# A nanobody at a loop serine of a Vibrio cell wall endopeptidase

One serine of the Vibrio cell wall endopeptidase, set in a loop between an asparagine and an arginine, lay ringed by the side chains of a 112-residue nanobody. Beside it stretched a hydrophobic strand surface bordered by charged residues.

Target sequence: MDGLAKQRGKLPWPIKGRVLHSYGSTQGGQADWKGMVINANYEQPVKAVYPGKVVFADYLRGYGLVMLIDHGKGDMTLYGYNQVLTKKEGDKVTAGETIALAGDTGGQSRASVYFELRRNSRTENPQRWLTR

Starting nanobody: EVQLVESGGGLVQAGGSLRLSCVASGITVSEGFMAWYRQPPGNERDWVATIVKSHTSYADSVKGRFTVSRDNAKNTLYLQMNSLEPEDTATYYCWDDESDIWGQGTLVTVSS

Here is the predicted structure of the unmutated complex.
């Protein structure tokens, strides 16, 4: 797996929807968002943005039900707030493959997808990686 | 208040082994997204390894030689370093994602 280095601005969106919260915007109580929150319908399919291996598929405090995909070279994508996870640890996935169904398991008031992109465990602005 | 305290660094000959410890307070290591980094002398801080619940991942340069683990009863994260090379010489830091807190670091020096 060759990681995401060549994919800036080229990744498909994990779900079609309005951005409710942008990376780096203020999250109540003065913390900044470390990912982006995308509006969704309840149980709407959530898609992997790039091929990889599912390395975590369970509840994670602060993120709800999470799909974490390793793309190699220290690059990962995280898909949070899901209602249902449709893949398990060890599964290989392709870009555009359904990996979860959207929900509200992060404690938010509406169905949405939390999306992070990490390089070497540190978050980056995922919108700079997604297609326009 | 979150605190992370690394220990276990020292001088070791090439081919040797060390185990680093990161004792946490104010967080529970079993529930965290945590990582090890290292900073070689005069260089930038580099990612070494990540642990999320039971999953671990590693930088290519350490894969197969280093292992992250934890002892939940002691609230401690470990980095087992085997087959050490002079290029592994660095100050090693543990980091917690939720708090964005770093430890003070522990120096590892690998001599040839």
């Amino acid at each position: 797996m060759d990681g995401l280095a060549k994919q800036r601005g080229k990744l498909p969106w994990p779900i079609k929807g309005r951005v409710l919260h942008s990376y780096g915007s203020t999250q109540g109580g003065q913390a900044d968002w470390k990912g982006m929150v995308i509006n969704a319908n309840y149980e709407q399919p959530v898609k992997a943005v790039y091929p990889g291996k599912v390395v975590f598929a369970d509840y994670l405090r602060g993120y709800g039900l999470v799909m974490l995909i390793d793309h190699g070279k220290g690059d990962m994508t995280l898909y949070g707030y899901n209602q249902v996870l449709t893949k398990k640890e060890g599964d290989k996935v392709t870009a555009g493959e359904t990996i979860a169904l959207a929900g509200d398991t992060g404690g938010q008031s509406r169905a949405s997808v939390y999306f992070e992109l990490r390089r070497n465990s540190r978050t980056e602005n995922p919108q700079r990686w997604l297609t326009r | 208040e979150v605190q992370l305290v690394e220990s276990g660094g020292g001088l070791v000959q090439a081919g040797g082994s060390l185990r680093l410890s990161c004792v946490a307070s104010g967080i529970t290591v079993s529930e965290g997204f945590m990582a090890w980094y290292r900073q070689p002398p005069g260089n930038e801080r580099d990612w070494v390894a990540t642990i999320v619940k039971s999953h671990t991942s590693y930088a290519d340069s350490v894969k197969g030689r280093f292992t992250v683990s934890r002892d939940n009863a002691k609230n401690t994260l470990y980095l087992q370093m085997n087959s050490l090379e002079p290029e592994d010489t660095a100050t090693y830091y543990c980091w917690d994602d939720e708090s964005d807190i770093w430890g003070q670091g522990t120096l590892v020096t690998v001599s040839s």

Residues are numbered sequentially along each chain, without an antibody numbering scheme. All structures were computed, and each outcome reflects how a structure predictor rated the interface, with nothing measured.

The serine was the target's S121. The nanobody's F33, W47, T50 and W95 surrounded it, while Y37 met the flanking N120 and R122. CDR2 lay on the target's V55, F56 and L68, and acidic CDR3 residues faced its K34, R61, R118 and R122. Each mutant was made from the current lead and compared with it.

## The hydrophobic strands

With S54→R + H55→F in CDR2, the modelled interface improved. S54 had only grazed the target's E89, whereas arginine formed a salt bridge with it. H55 had rested on the target's V55, and phenylalanine extended that contact to D70 and M76, although the nanobody's D97 lost a hydrogen bond to the target's Y63. Either charge pairing or nonpolar packing could have explained the gain. This mutant became the current lead.

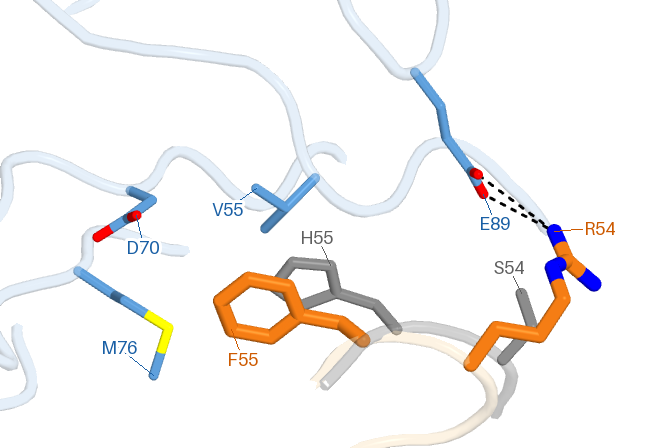
H55→F + S54→R beside the target's V55, D70, M76 and E89, with old side chains gray, new ones orange and target residues blue. Each close-up shows one of several predicted models, with close polar atoms joined by dashes; a bond that most other predictions lack is treated as absent in the text.

F33→L + D100→S ranked lower. In CDR1, the F33 ring had lain against the target's M76 and R118, but leucine only brushed L60 and R118. In CDR3, serine hydrogen-bonded to the target's K34 where D100 had lacked a steady partner. New contacts from the nanobody's I27 and D96 to the target's R61, and from D97 to Y63, did not compensate.

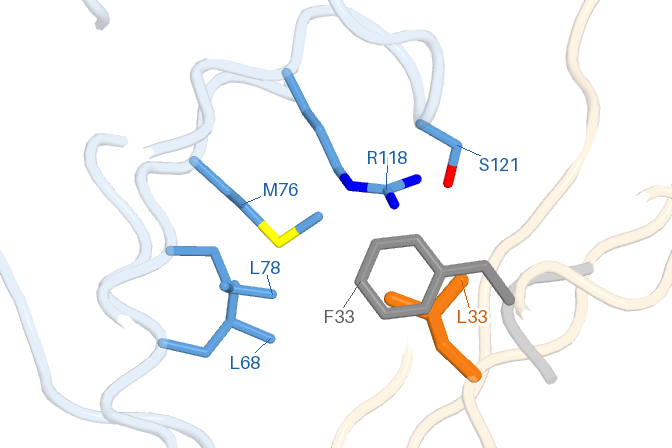
F33→L with the target's L68, M76, L78, R118 and S121.

F33→L alone also underperformed in silico, and the lead kept its phenylalanine. Leucine gave up the packing on the target's M76 and made only glancing contact with R118 and S121, though D97 regained its bond to Y63. A broad, flat ring probably covered the methionine and the arginine side chain better than a smaller, branched group could.

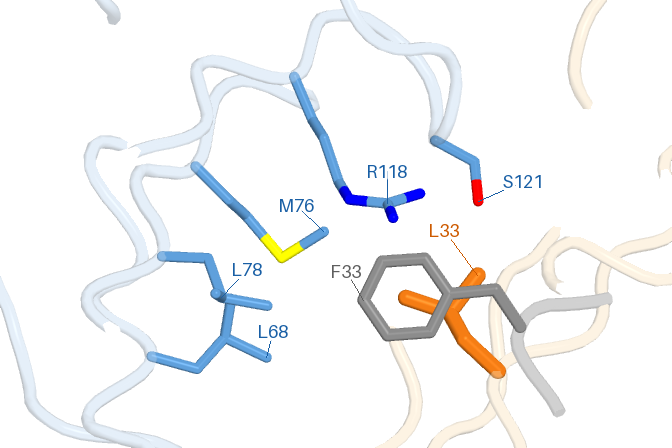
The single change F33→L near the target's M76, R118 and S121.

S99→A, in CDR3, was predicted to be strongly advantageous and was carried forward. Neither serine nor alanine had a steady contact with the target, so direct interactions did not explain the result. The nanobody's F33 did gain packing on the target's L78, and one possible reading was that alanine altered the loop's preferred shape and let neighboring residues settle closer.

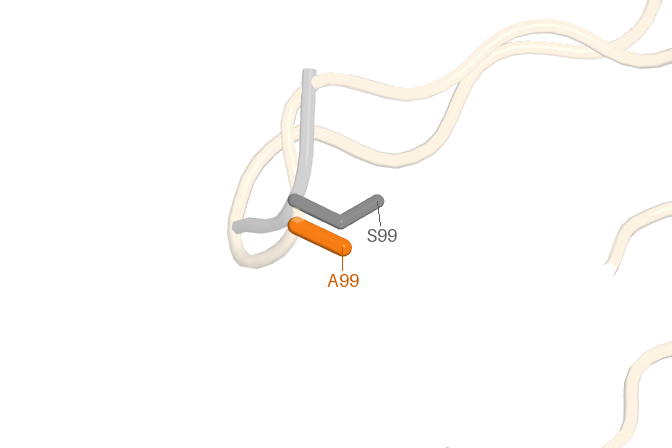
S99→A, with no target residue close enough to be drawn.

## The serine loop and its surroundings

E31→W + T50→D ranked below the current lead. In CDR1, tryptophan reached the target's F56, where glutamate had merely skimmed L60. In CDR2, aspartate preserved the threonine's hydrogen bond and packing with the target's S121. The nanobody's W47, V52 and K53 gained contacts, but F33 left the target's L78. Confining a carboxylate beside a neutral serine may have been costly, though neither change was tested alone.

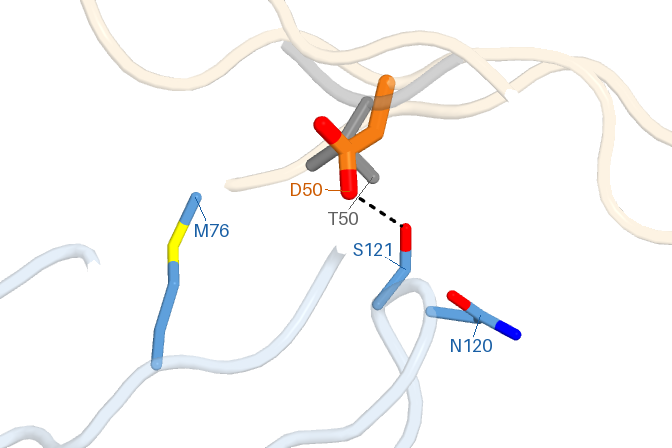
T50→D among the target's M76, N120 and S121.

The modelled interface deteriorated sharply with T50→S + E98→Y. Serine still hydrogen-bonded to the target's S121 but, lacking threonine's methyl group, no longer packed against it. Tyrosine lay on the target's R61 and G62, where E98 had only grazed K34. Despite some gains nearby, the nanobody lost the packing of F33 on L78 and of W95 on S121, along with D97's backbone hydrogen bond to K34. Either change might have unsettled the center of the site.

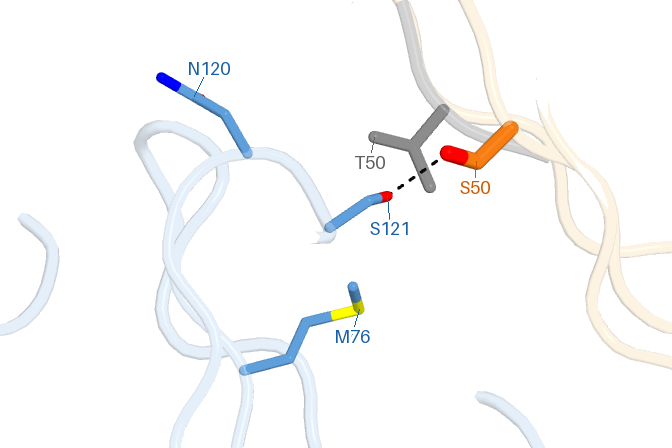
T50→S beside the target's M76, N120 and S121.

R54→S + F55→H, which restored the original CDR2, was predicted to be highly deleterious. The salt bridge to the target's E89 disappeared, and histidine held on to the target's V55 without engaging D70 or M76. The pair thus still mattered with A99 in place, although their separate contributions remained unresolved.

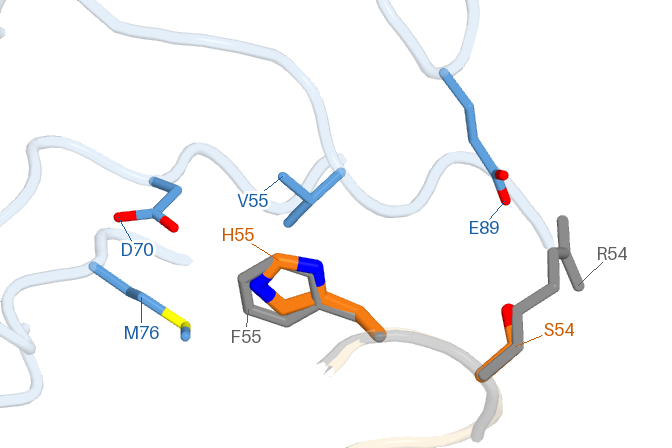
F55→H + R54→S facing the target's V55, D70, M76 and E89.

E31→S + K53→R was predicted to be neutral and was not retained. Serine, like glutamate, scarcely reached the target's L60. In CDR2, arginine kept the lysine's packing on the target's F56 and its hydrogen bond to the Y59 backbone, and added a salt bridge to D58. An ion pair at the edge of a site competes with water, which may explain why this one brought no evident benefit.

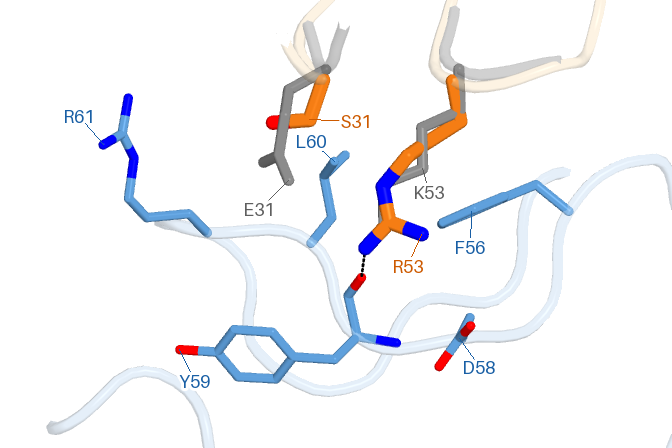
K53→R + E31→S near the target's F56, D58, Y59 and L60.

T50→H + W95→Y ranked far lower. Histidine maintained both kinds of contact with the target's S121 and also reached M76. In CDR3, tyrosine stayed on the target's R122 but lost the tryptophan's contact with S121, and a salt bridge between the nanobody's D100 and R122, present in the current lead, vanished. The wider indole may have been needed to span both loop residues, or histidine may have crowded the serine.

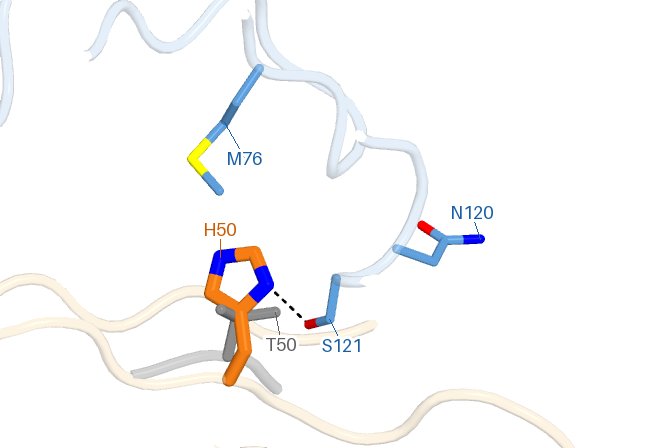
T50→H against the target's M76, N120 and S121.

## The charged borders

The conservative change D97→E underperformed in silico. Aspartate had formed salt bridges with the target's K34 and R118 while its backbone hydrogen-bonded to K34. Glutamate retained only the bridge to R118. Since the charge was the same, the extra methylene probably spoiled a geometry that had let a short side chain serve both basic partners.

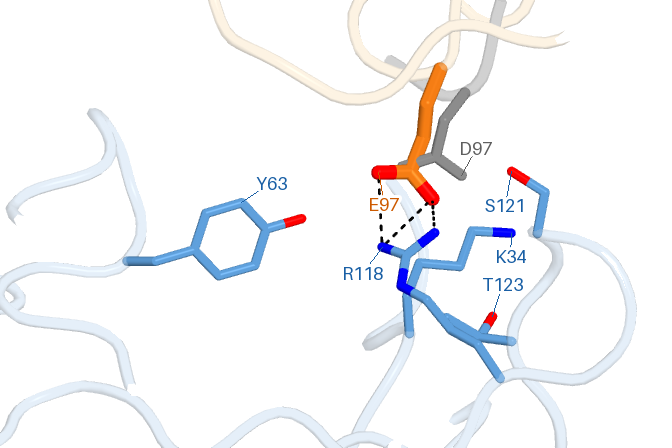
D97→E with the target's K34, Y63 and R118.

S30→N + K53→A outperformed the current lead in silico and replaced it. In CDR1, asparagine came lightly against the target's R61, where serine had made no steady contact. Alanine gave up the lysine's hydrogen bond to the target's Y59 backbone but still packed on F56, and the neighboring V52 gained contact with the target's L68. Trimming a long, flexible side chain may have let CDR2 sit more snugly, though asparagine could also have contributed.

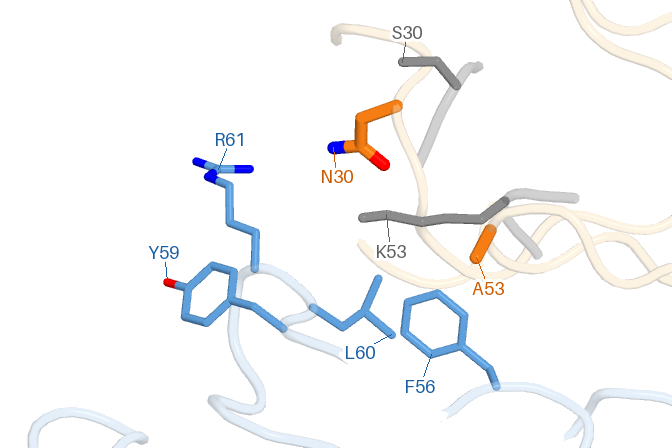
K53→A + S30→N beside the target's F56, Y59, L60 and R61.

## The center of the site and the CDR2 flank

T50→V + F55→I was predicted to be tolerated, ranking about level with the current lead, which stayed in place. Valine, nearly the shape of threonine, packed on the target's S121 without a hydrogen bond, and the nanobody's W47 supplied one instead. Isoleucine kept the target's V55 and traded D70 and M76 for F56 and L68. R54 gained a salt bridge to the target's D58, while V52 left L68. In this combination, neither a hydroxyl at position 50 nor an aromatic ring at 55 appeared essential.

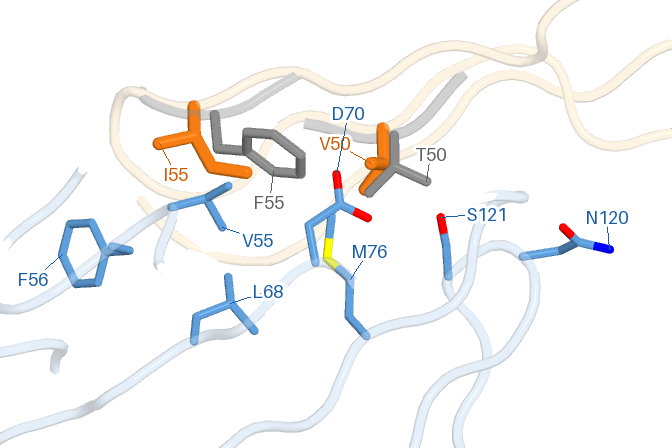
F55→I + T50→V with the target's V55, F56, L68, M76 and S121.

F33→Q + E98→M was predicted to be severely damaging. Glutamine hydrogen-bonded to the target's R118 and the S121 backbone and packed on both residues, but it abandoned L68 and L78, which the ring had covered. Methionine only brushed the target's R61 and Y63, whereas E98 had formed a salt bridge with R61 in this lead. The new polar bonds evidently did not repay the combined loss of hydrophobic packing and charge pairing.

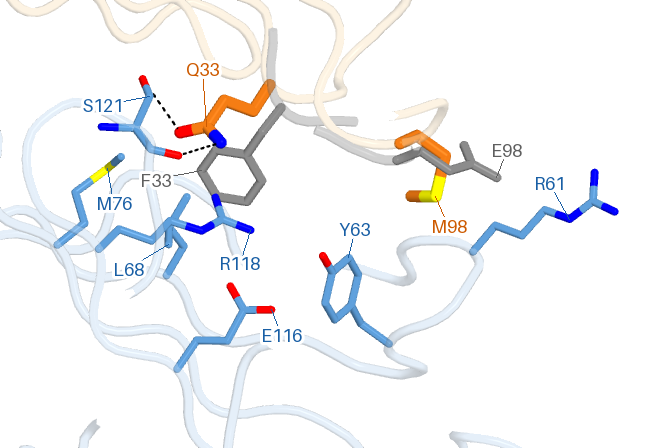
F33→Q + E98→M near the target's R61, Y63, L68, R118 and S121.

F33→V + F55→K ranked much lower. The mutant could not be placed on the target with confidence, so its contacts were unknown. The changes removed the rings that had covered the target's L68, L78 and R118 and its V55, D70 and M76. Valine was probably too small for the first patch, and a charged lysine may have suited the largely nonpolar second one poorly.

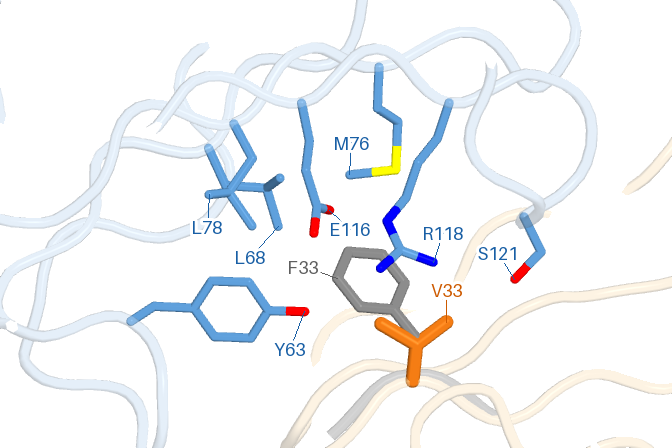
F33→V, laid onto the earlier design's pose, with the target's L68, L78 and R118.

With A35→N + D97→W, the modelled interface deteriorated greatly, and no reliable binding arrangement emerged. In the current lead, A35 of CDR1 lay just within reach of the target's S121, and D97 paired with K34 and R118. Tryptophan could not reproduce those salt bridges, and either enlarged side chain might have caused crowding.

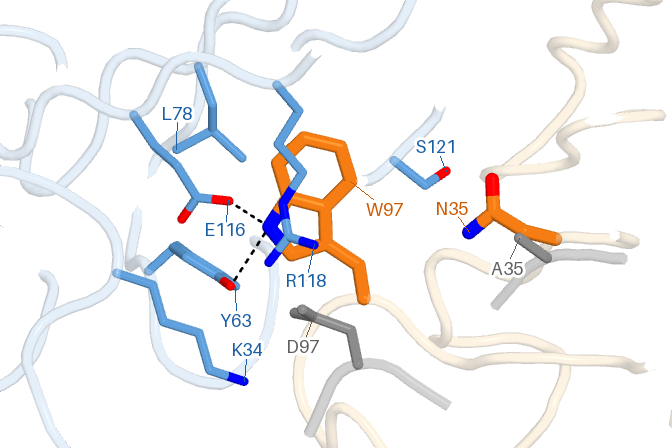
D97→W + A35→N near the target's K34, R118 and S121.

F33→L + F55→L underperformed by a wide margin in silico. Its position on the target was too uncertain to assign contacts, even though both replacements were hydrophobic. Leucine at 33 had already ranked lower by itself, and shrinking both rings may have left too little packing around the target's L68, L78 and M76. The effect of leucine at 55 alone remained unknown.

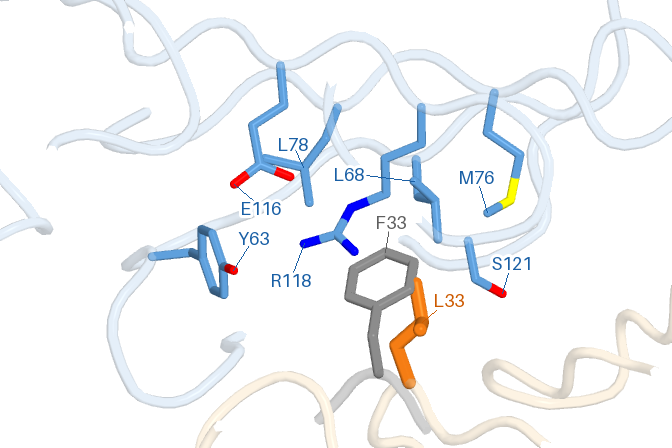
F33→L with the target's L68, M76, L78 and R118.

R54→S was predicted to be neutral, and arginine was kept. Serine gave up the packing on the target's F56 and the salt bridge to E89, which it now barely reached. That ion pair therefore seemed dispensable, suggesting that phenylalanine at 55 had accounted for most of the earlier effects of the CDR2 pair, although those were seen in different backgrounds.

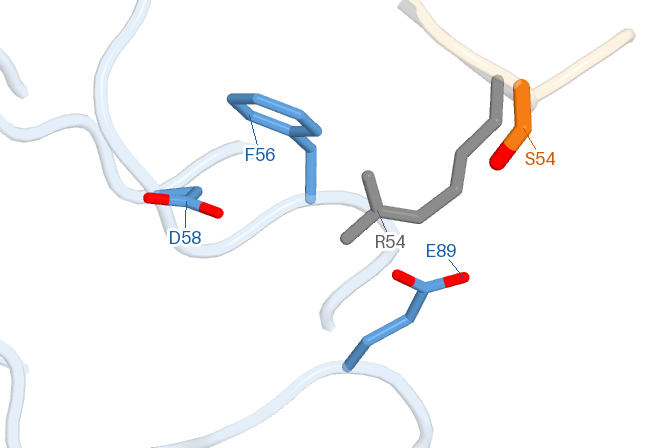
R54→S beside the target's F56, D58 and E89.

F33→V + D97→T was predicted to be strongly deleterious, and the model found no convincing placement for it. Valine lacked the ring's reach toward the target's L68, L78 and R118, and threonine lacked the charge that had engaged K34 and R118. Weakening both approaches to R118 was a plausible cause, but the two changes could not be separated.

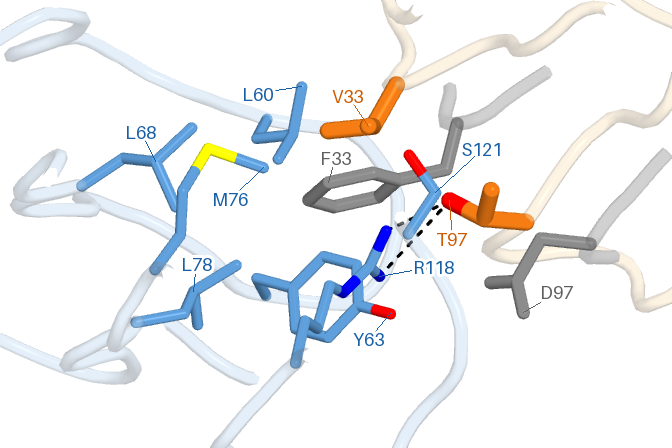
F33→V + D97→T with the target's L68, L78, R118 and S121.

## What the target asked of a binder

The best design carried S30→N + K53→A + S54→R + H55→F + S99→A. It ranked far higher than the starting nanobody, and its interface was predicted with confidence.

Final nanobody: EVQLVESGGGLVQAGGSLRLSCVASGITVNEGFMAWYRQPPGNERDWVATIVARFTSYADSVKGRFTVSRDNAKNTLYLQMNSLEPEDTATYYCWDDEADIWGQGTLVTVSS

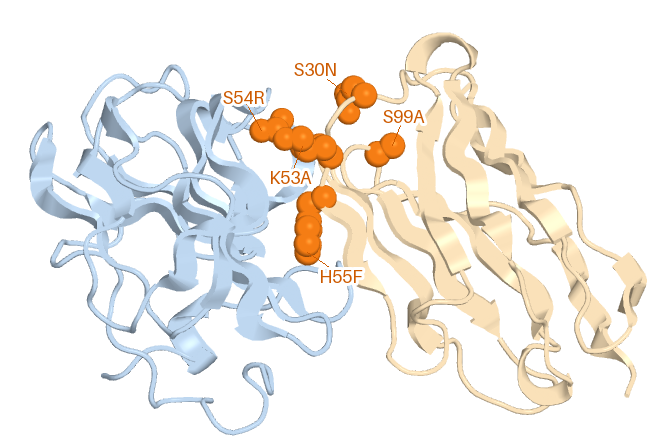
The final complex, with the target pale blue, the nanobody pale orange and side chains that differ from the start shown as orange spheres.

The predictions favored two anchors on the target's R118: phenylalanine at nanobody position 33, which also covered L68 and L78, and aspartate at 97, which also held K34. Every mutant that replaced either ranked lower, and single changes showed that even leucine and glutamate fell short.

Around the target's S121, they favored a compact, branched residue at 50, threonine or possibly valine, together with W95. The framework's Y37 and W47 also held this loop and its D60 paired with the target's K73, but these were never varied. The nanobody's E98 and D100 complemented the target's R61 and R122, though their salt bridges came and went between models.

Over the target's V55, the predictions favored a bulky hydrophobic side chain at nanobody position 55: phenylalanine, or isoleucine when accompanied by V50. They favored alanine at 99, despite its lack of contact, and alanine at 53 together with N30. They argued against shrinking F33, lengthening or neutralizing D97, and relying on peripheral salt bridges to the target's D58 or E89, which brought little predicted benefit.